# Designing a minibinder for a MIP18 family-like domain-containing protein

Target sequence: MGNKKSTLSKEKVERSLKNVMDPELGVNIVDLGLVYGIDIEGGTVNVRMTLTFPGCPLVHQIIGDAKQRVESIPGVKKANIELVWDPPWTSDRVKKEIKDKLGL

Starting binder sequence: PSEGDMRELIRVWRELAAVLRRSPDADDRVIAIMLESRAARLEGLIARGDDAAYVELAEFTLALMEALPGPEYRPYRRRFAELLERIERQHAQ

This is the structural model for those sequences.
């Protein structure tokens, strides 16, 4: 661990994912509560996430953006974005201030 | 023409969105926001003659019918099915 390895952490991955937007709600996927888990194994990052609605044709854009941004973090060799549907997402997962902004 | 039917499908989407906006269920209100945003974008694709409009309309409308199975939404599901069938028939040419 020659360079302290704080360059790759769950917090850094989460911060990167805050740049990934849901284009229909106009809110990042972290603040929407769409990120269910982040696991780091060496240079591989595994992200489990969901979407607000199944069958969205924009899913590939969101997953692709997430993968690209996480792979741009120093120390990441590969990012795997796993789309999961269990437990189902509900609006209760949205941050309070974002709920108020969206009228939820 | 299929363009007319696609625009009618989007009009039905907007009718459903208005109903969902008034729902006490916040999850339904999320669907309303998505419908309104997607309707605006797809109208732009249709106006430009972009073939992606058909695929995105069909996929999302089918997903919507599955997400709203309740009897109160049956008139919308029936109208969606009728319009999708007409649009698909026109694109099979």
């Amino acid at each position: 661990m020659g360079n302290k390895k704080s360059t790759l952490s769950k917090e850094k991955v989460e911060r990167s994912l805050k740049n990934v937007m849901d284009p229909e709600l106009g809110v990042n996927i972290v603040d929407l509560g769409l990120v269910y888990g982040i696991d780091i194994e060496g240079g591989t990052v595994n992200v489990r996430m969901t979407l607000t609605f199944p069958g969205c044709p924009l899913v590939h854009q969101i997953i692709g953006d997430a993968k690209q941004r996480v792979e741009s973090i120093p120390g990441v060799k590969k990012a795997n974005i796993e789309l999961v549907w269990d437990p189902p997402w509900t609006s209760d997962r949205v941050k309070k201030e974002i709920k108020d902004k969206l009228g939820l | 023409p299929s363009e007319g039917d696609m625009r009618e499908l989007i009009r039905v989407w907007r009718e459903l969105a208005a109903v969902l906006r008034r729902s006490p269920d916040a999850d339904d209100r999320v669907i309303a926001i998505m419908l309104e945003s997607r309707a605006a974008r797809l109208e732009g694709l249709i106006a430009r003659g972009d073939d992606a409009a058909y695929v995105e309309l069909a996929e999302f409308t089918l997903a919507l019918m599955e997400a709203l199975p309740g009897p109160e939404y049956r008139p919308y599901r029936r109208r969606f099915a009728e319009l999708l069938e007409r649009i698909e028939r026109q694109h099979a040419q």

All structures and outcomes here are computed predictions, not measurements, and real binding may differ.

## Candidate 1: M34L

Binder M34, in helix 2, rests against target E24 and F53. Is the binder improved by M34L?

Prediction: It appears so. Leucine keeps both partners. Binder R38 gains a hydrogen bond to the target's G55 backbone and binder R41 reaches target P57, although binder V30 leaves target L25. The shorter, branched side chain may seat the helix better. This becomes the current lead, the base for new mutations until a candidate beats it.

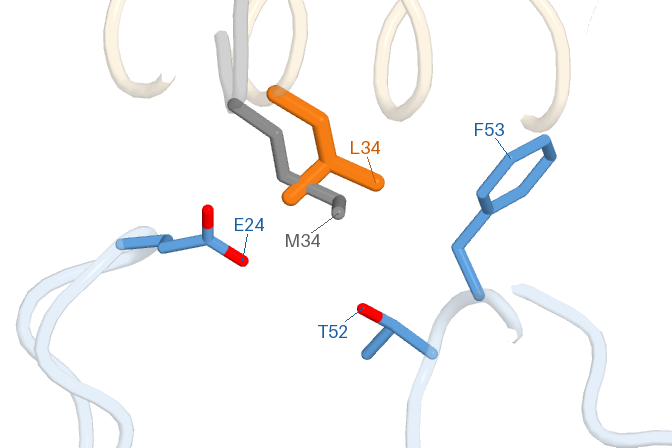
M34L beside target E24, T52 and F53, with the old side chain gray, the new one orange and target residues blue. These views use one predicted model apiece and draw its polar contacts as dashes; the discussion ignores those that don't recur across predictions.

## Candidate 2: E3A

Binder E3, in helix 1, has no lasting target contact. Does E3A gain or lose affinity?

Prediction: Neither; modelled affinity is conserved. Alanine also stays off the target, and the mutation is dropped.

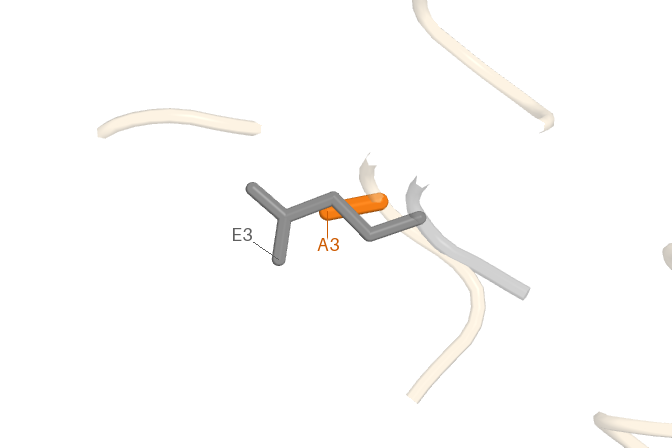
E3A, with no target residue close enough to draw.

## Candidate 3: S37N/R38E/E56G/F60K

In binder helix 2, S37 touches target E24, while R38 forms a salt bridge with it and contacts target G55 and P57. In helix 3, E56 grazes target P57 and F60 meets target F53. Will the target be bound less tightly after these mutations?

Prediction: Yes, far weaker binding is expected. N37 hydrogen-bonds to the target's E24 backbone, and K60 pairs with E24 and touches P57. However, E38 puts negative charge beside E24, and target F53 loses binder positions 31 and 60 while gaining L64. Repulsion and disturbed packing probably outweigh the gains.

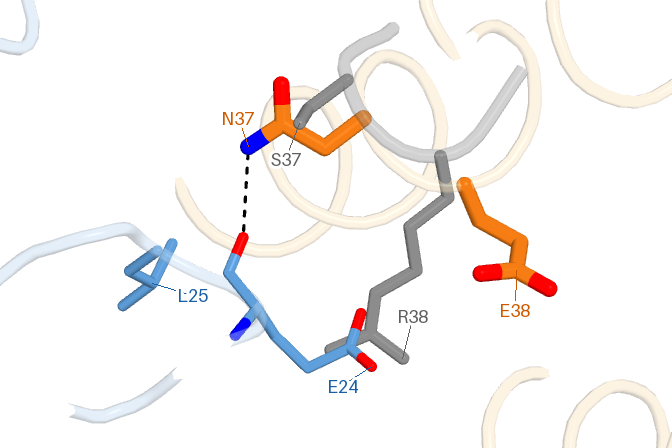
R38E and S37N near target E24 and L25, with the old binder laid onto the new pose.

## Candidate 4: A26Y

Binder A26, in helix 2, touches target L104. Does A26Y improve the binder?

Prediction: It appears not; computed binding worsens. Tyrosine keeps L104 and reaches target K99, but binder R29 loses its hydrogen bond to the target's G103 backbone. The bulky ring may nudge the target's tail aside.

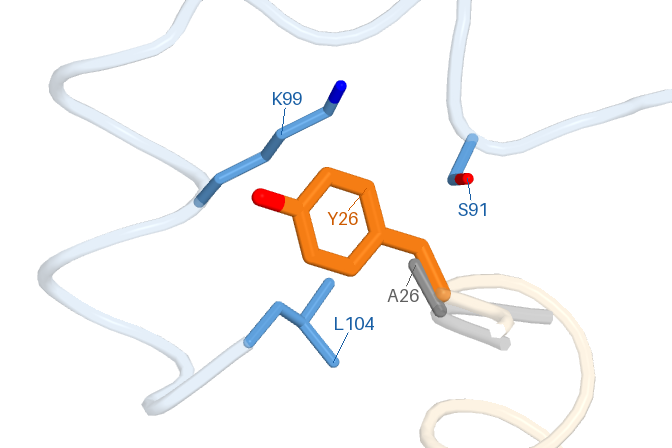
A26Y with target S91, K99 and L104.

## Candidate 5: L35A/S37R/L42A/L62R

Binder S37 lies against target E24, whereas L35 and L42 in helix 2 and L62 in helix 3 lack stable target contacts. Does this candidate gain or lose affinity?

Prediction: It gains predicted affinity and becomes the current lead, with all four mutations kept. R37 still touches target E24 and now hydrogen-bonds to its backbone, while binder L34 adds target L25. The other mutated residues stay off the target, so arginine beside acidic E24 is the likeliest contributor, though it is not tested alone.

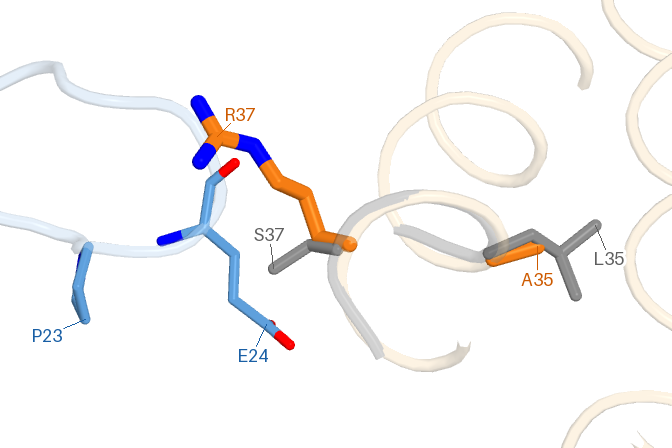
S37R and L35A, shown with target P23 and E24.

## Candidate 6: D27P/R37L/A63G/A67V

Binder D27, in helix 2, touches target T90 and hydrogen-bonds to S91; binder R37 bonds to target E24. In helix 3, A63 meets target F53 and P54, and A67 meets F53. Will these mutations loosen binding?

Prediction: Yes, a large loss is expected. No reliable binding arrangement emerges, so the new contacts are unknown. Proline and leucine cannot supply the old side-chain hydrogen bonds, which may contribute.

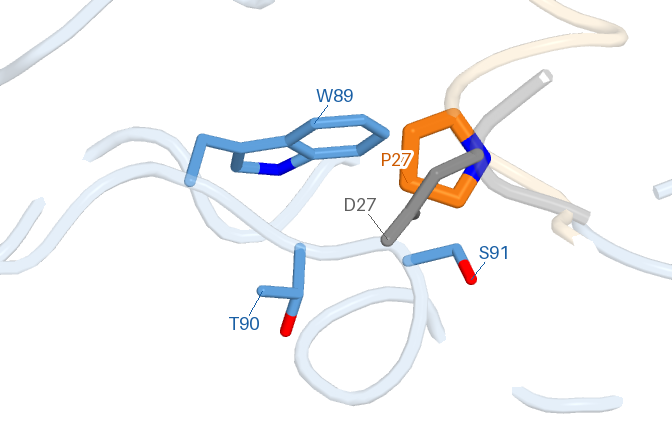
D27P with target W89, T90 and S91.

## Candidate 7: D27L/R29S/L34Q/R37L

Along binder helix 2, D27 hydrogen-bonds to target S91, R29 to the target backbone at G103 and L104, and R37 to that at E24. Binder L34 nestles among target E24, L25 and F53. Is the binder improved by replacing all four?

Prediction: It appears not; modelled binding is much worse. The binder cannot be placed with confidence, plausibly because polar anchors and a hydrophobic contact are changed together.

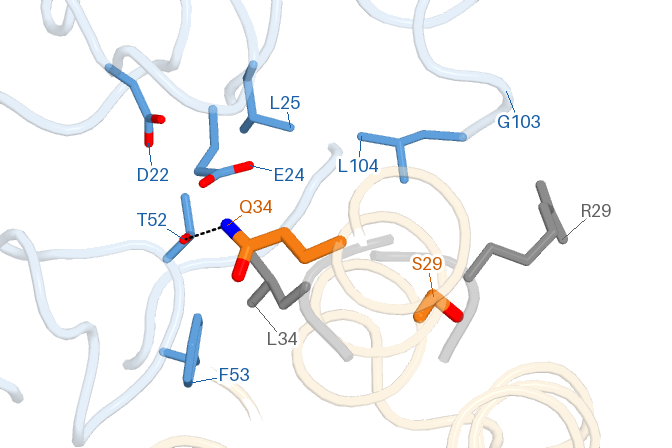
L34Q and R29S with target E24, L25, F53, G103 and L104.

## Candidate 8: R29Y/I31A/I33V/R38H

In binder helix 2, R29 holds the target's tail, I31 touches target F53, I33 touches target L25, and R38 pairs with target E24. Does affinity rise or fall with these mutations?

Prediction: Computed affinity falls sharply, and the complex is too uncertain to describe. Smaller side chains at 31 and 33 may leave gaps, while tyrosine and mostly neutral histidine are unlikely to reproduce the arginines' bonds.

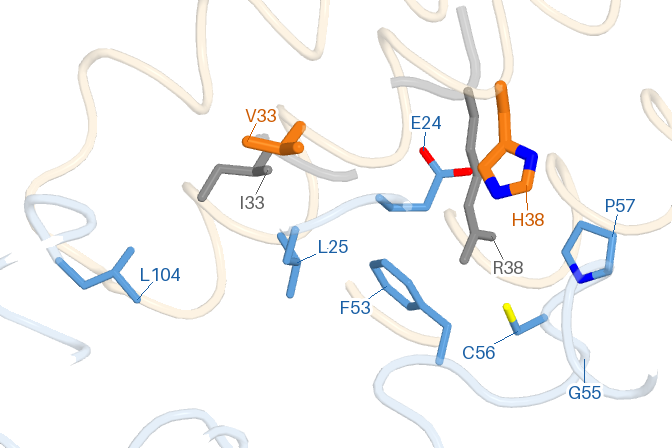
R38H and I33V with target E24, L25, F53 and P57.

## Candidate 9: R21K

Binder R21, in helix 1, sits outside the interface. Will the target be held less tightly after R21K?

Prediction: No, about equally tightly in the model. Lysine keeps the charge and likewise finds no target partner. The current lead stands.

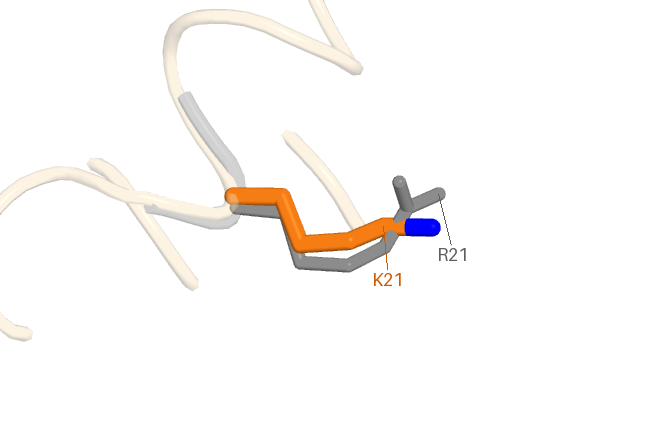
R21K, with no target residue near enough to show.

## Candidate 10: A26Q/L34M/R38M/E88R

Binder A26 touches target L104; L34 meets target E24, L25 and F53; and R38 bonds to target E24, P54 and G55. Binder E88, in helix 4, is off the interface. Do these mutations improve the binder?

Prediction: It appears not; expected binding worsens greatly, with no dependable placement. Methionine at 38 cannot form a salt bridge, a plausible cause, though the other mutations may share responsibility.

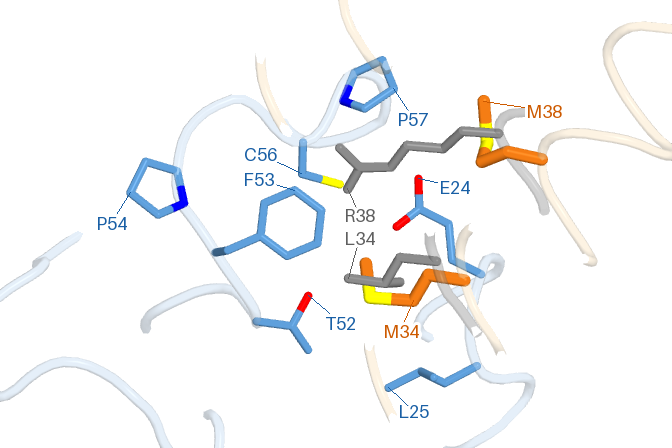
R38M and L34M with target E24, L25, F53, P54 and P57.

## Candidate 11: A26P

Binder A26 sits early in helix 2, against target L104. Does A26P gain or lose affinity?

Prediction: Neither; predicted affinity holds, and the current lead keeps alanine. Proline preserves the L104 contact, probably because it is compact and tolerated near the start of a helix.

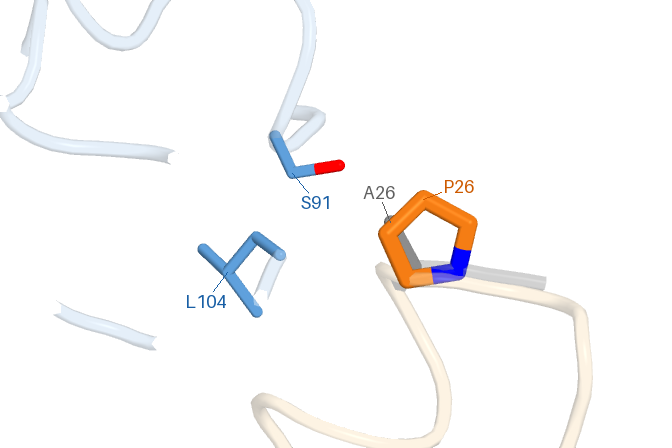
A26P with target S91 and L104.

## Candidate 12: A26Q/D27T/A63F/L64F

Binder A26 touches target L104, and D27 engages target T90 and S91. In helix 3, A63 and L64 both adjoin target F53. Will binding be weaker after these mutations?

Prediction: Yes, it is modelled as far weaker, and no trustworthy complex results. The added rings may crowd F53, and threonine may not reproduce aspartate's hydrogen bonds.

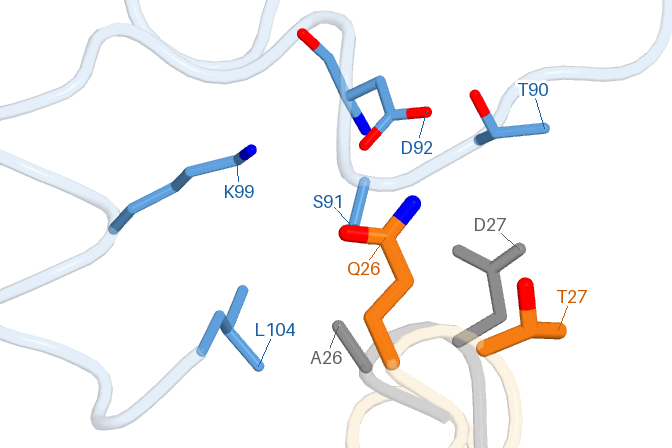
A26Q and D27T with target T90, S91 and L104, with the candidate laid onto the earlier design's pose.

## Candidate 13: V30L/R37S/A40R/A63E

In binder helix 2, V30 touches target W89 and L104, R37 bonds to target E24, and A40 has no regular target partner. Binder A63 meets target F53 and P54. Is this combination an improvement?

Prediction: It appears not; computed binding is about the same, so the current lead stays. L30 adds target L25, E63 keeps alanine's partners, and binder E59 reaches target G55. S37 touches E24 without the hydrogen bond. Gains and losses may cancel.

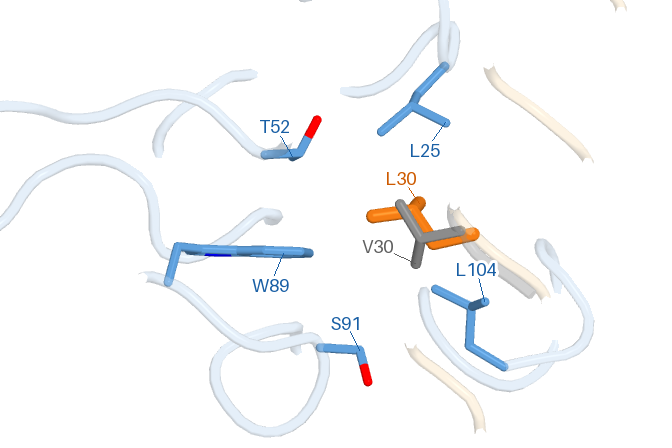
V30L with target L25, W89 and L104.

## Candidate 14: P1M/V30L/Y54F/A63E

Binder V30 contacts target W89 and L104, and A63 contacts target F53 and P54. The binder's P1, in a loop, and Y54, in helix 3, are off the interface. Is affinity gained or lost here?

Prediction: The candidate loses modelled affinity. L30 again adds target L25 and E63 keeps its partners, but binder I33 and L34 both lose L25. Leucine may displace its neighbors, yet candidate 13 carries it without those losses, so the cause is uncertain.

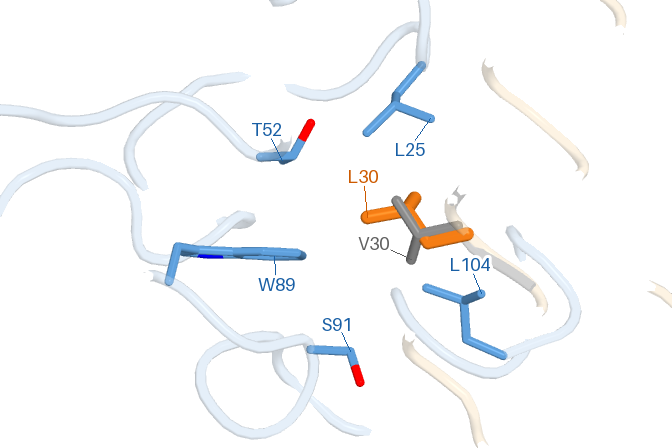
V30L beside target L25, T52, W89 and L104.

## Candidate 15: I31V/R37Y/F60I/L64E

Binder I31, F60 and L64 cluster around target F53, while R37 bonds to the target's E24 backbone. Will the target be bound less tightly after these mutations?

Prediction: Yes, much less tightly in the model. V31 keeps F53, but I60 only brushes target P57 and E64 leaves the interface. Y37 touches target P23 and E24 without a hydrogen bond, and binder R38 loses its backbone bonds to the target. New contacts from binder V30 to F53 and A63 to P57 apparently cannot compensate.

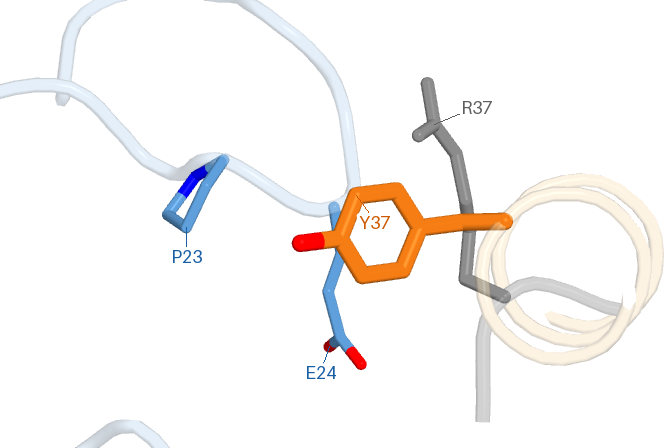
R37Y with target P23 and E24.

## Candidate 16: I33E/R38E/A63Q/A67S

Binder I33 touches target L25, R38 pairs with target E24, and A63 and A67 border target F53. Is the binder improved by these mutations?

Prediction: It appears not; predicted binding drops steeply, leaving the binder's position unresolved. E38 probably repels E24, and the other polar replacements seem poorly suited to hydrophobic partners.

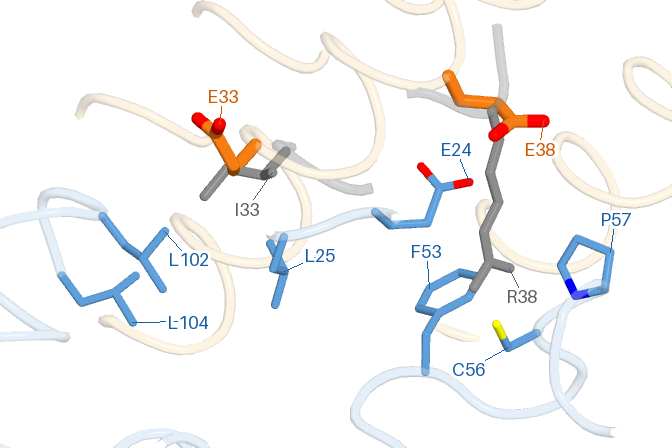
R38E and I33E with target E24, L25, F53 and P57.

## Candidate 17: V30L/L34M/R37S/E85D

Binder V30 meets target W89 and L104; L34 meets target E24, L25 and F53; and R37 bonds to target E24. Binder E85, in helix 4, makes no persistent target contact. Does this candidate gain or lose affinity?

Prediction: It loses a great deal of computed affinity. L30 adds L25, but M34 retains only F53, S37 scarcely reaches E24, and binder R38 loses its bond to target P54. Since candidate 13 tolerates V30L/R37S, methionine at 34 is a suspect, consistent with candidate 1, though other differences remain.

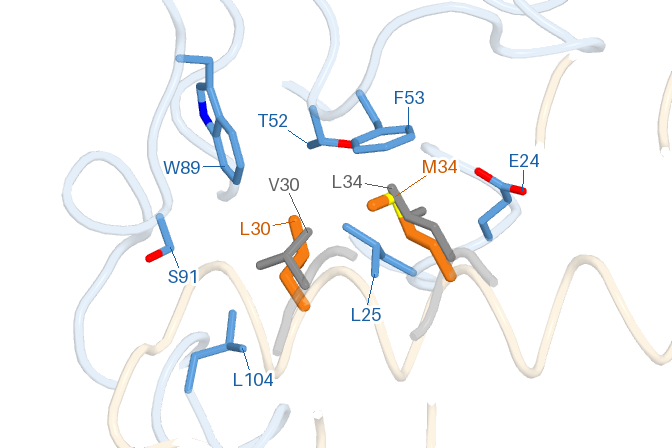
V30L and L34M with target E24, L25, F53, W89 and L104.

## Candidate 18: R78D

Binder R78, in helix 4, lies outside the interface. Will R78D weaken binding?

Prediction: No, expected binding is about equal. Aspartate also stays clear of the target, which probably explains why the charge reversal is tolerated. It is not kept.

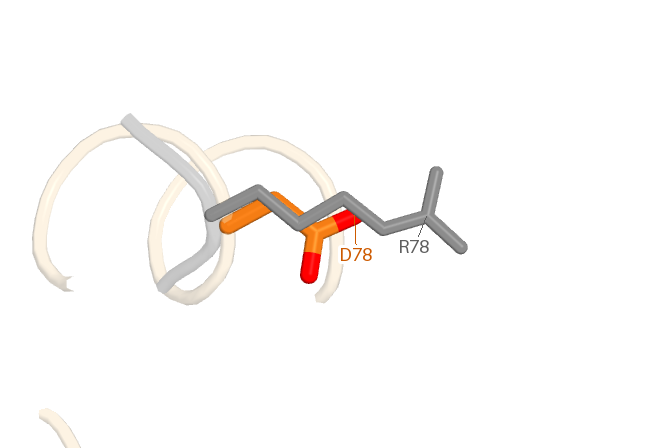
R78D, with no target residue within drawing distance.

## The best design and what the target favors

Candidate 5 is the best overall. It carries M34L/L35A/S37R/L42A/L62R, has a confidently modelled interface, and is predicted to be far better than the start.

Final binder sequence: PSEGDMRELIRVWRELAAVLRRSPDADDRVIAILAERRAARAEGLIARGDDAAYVELAEFTRALMEALPGPEYRPYRRRFAELLERIERQHAQ

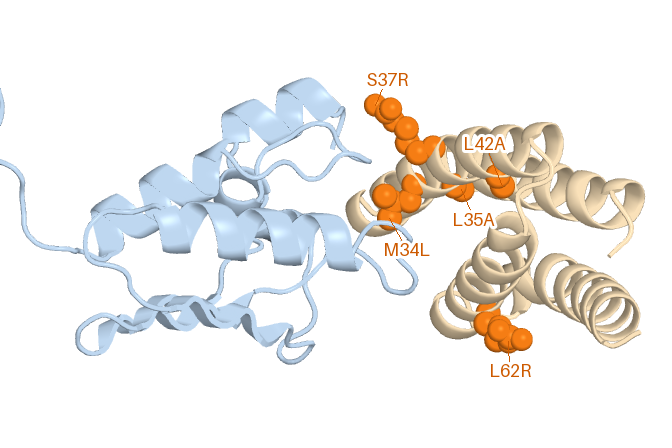
The final complex, with the target pale blue, the binder pale orange and side chains that differ from the start as orange spheres.

The predictions favor a hydrophobic face on binder helices 2 and 3, set against the target's loops. Binder I31, L34, F60, L64 and the small A63 and A67 surround target F53. Binder I33 and L34 cover target L25, and V30 meets target W89 and L104. Leucine over methionine at 34 is the only gain shown in isolation.

Around this face, they favor binder arginines at 37 and 38 beside target E24, aspartate at 27 for target S91, and arginine at 29 for the backbone of the target's tail, although this evidence comes from combined mutations. Binder position 26 suits compact alanine or proline better than tyrosine.

The predictions argue against negative charge at binder position 38, removing hydrogen-bonding anchors, and thinning the packing around target F53. The single mutations tried away from the interface make little predicted difference.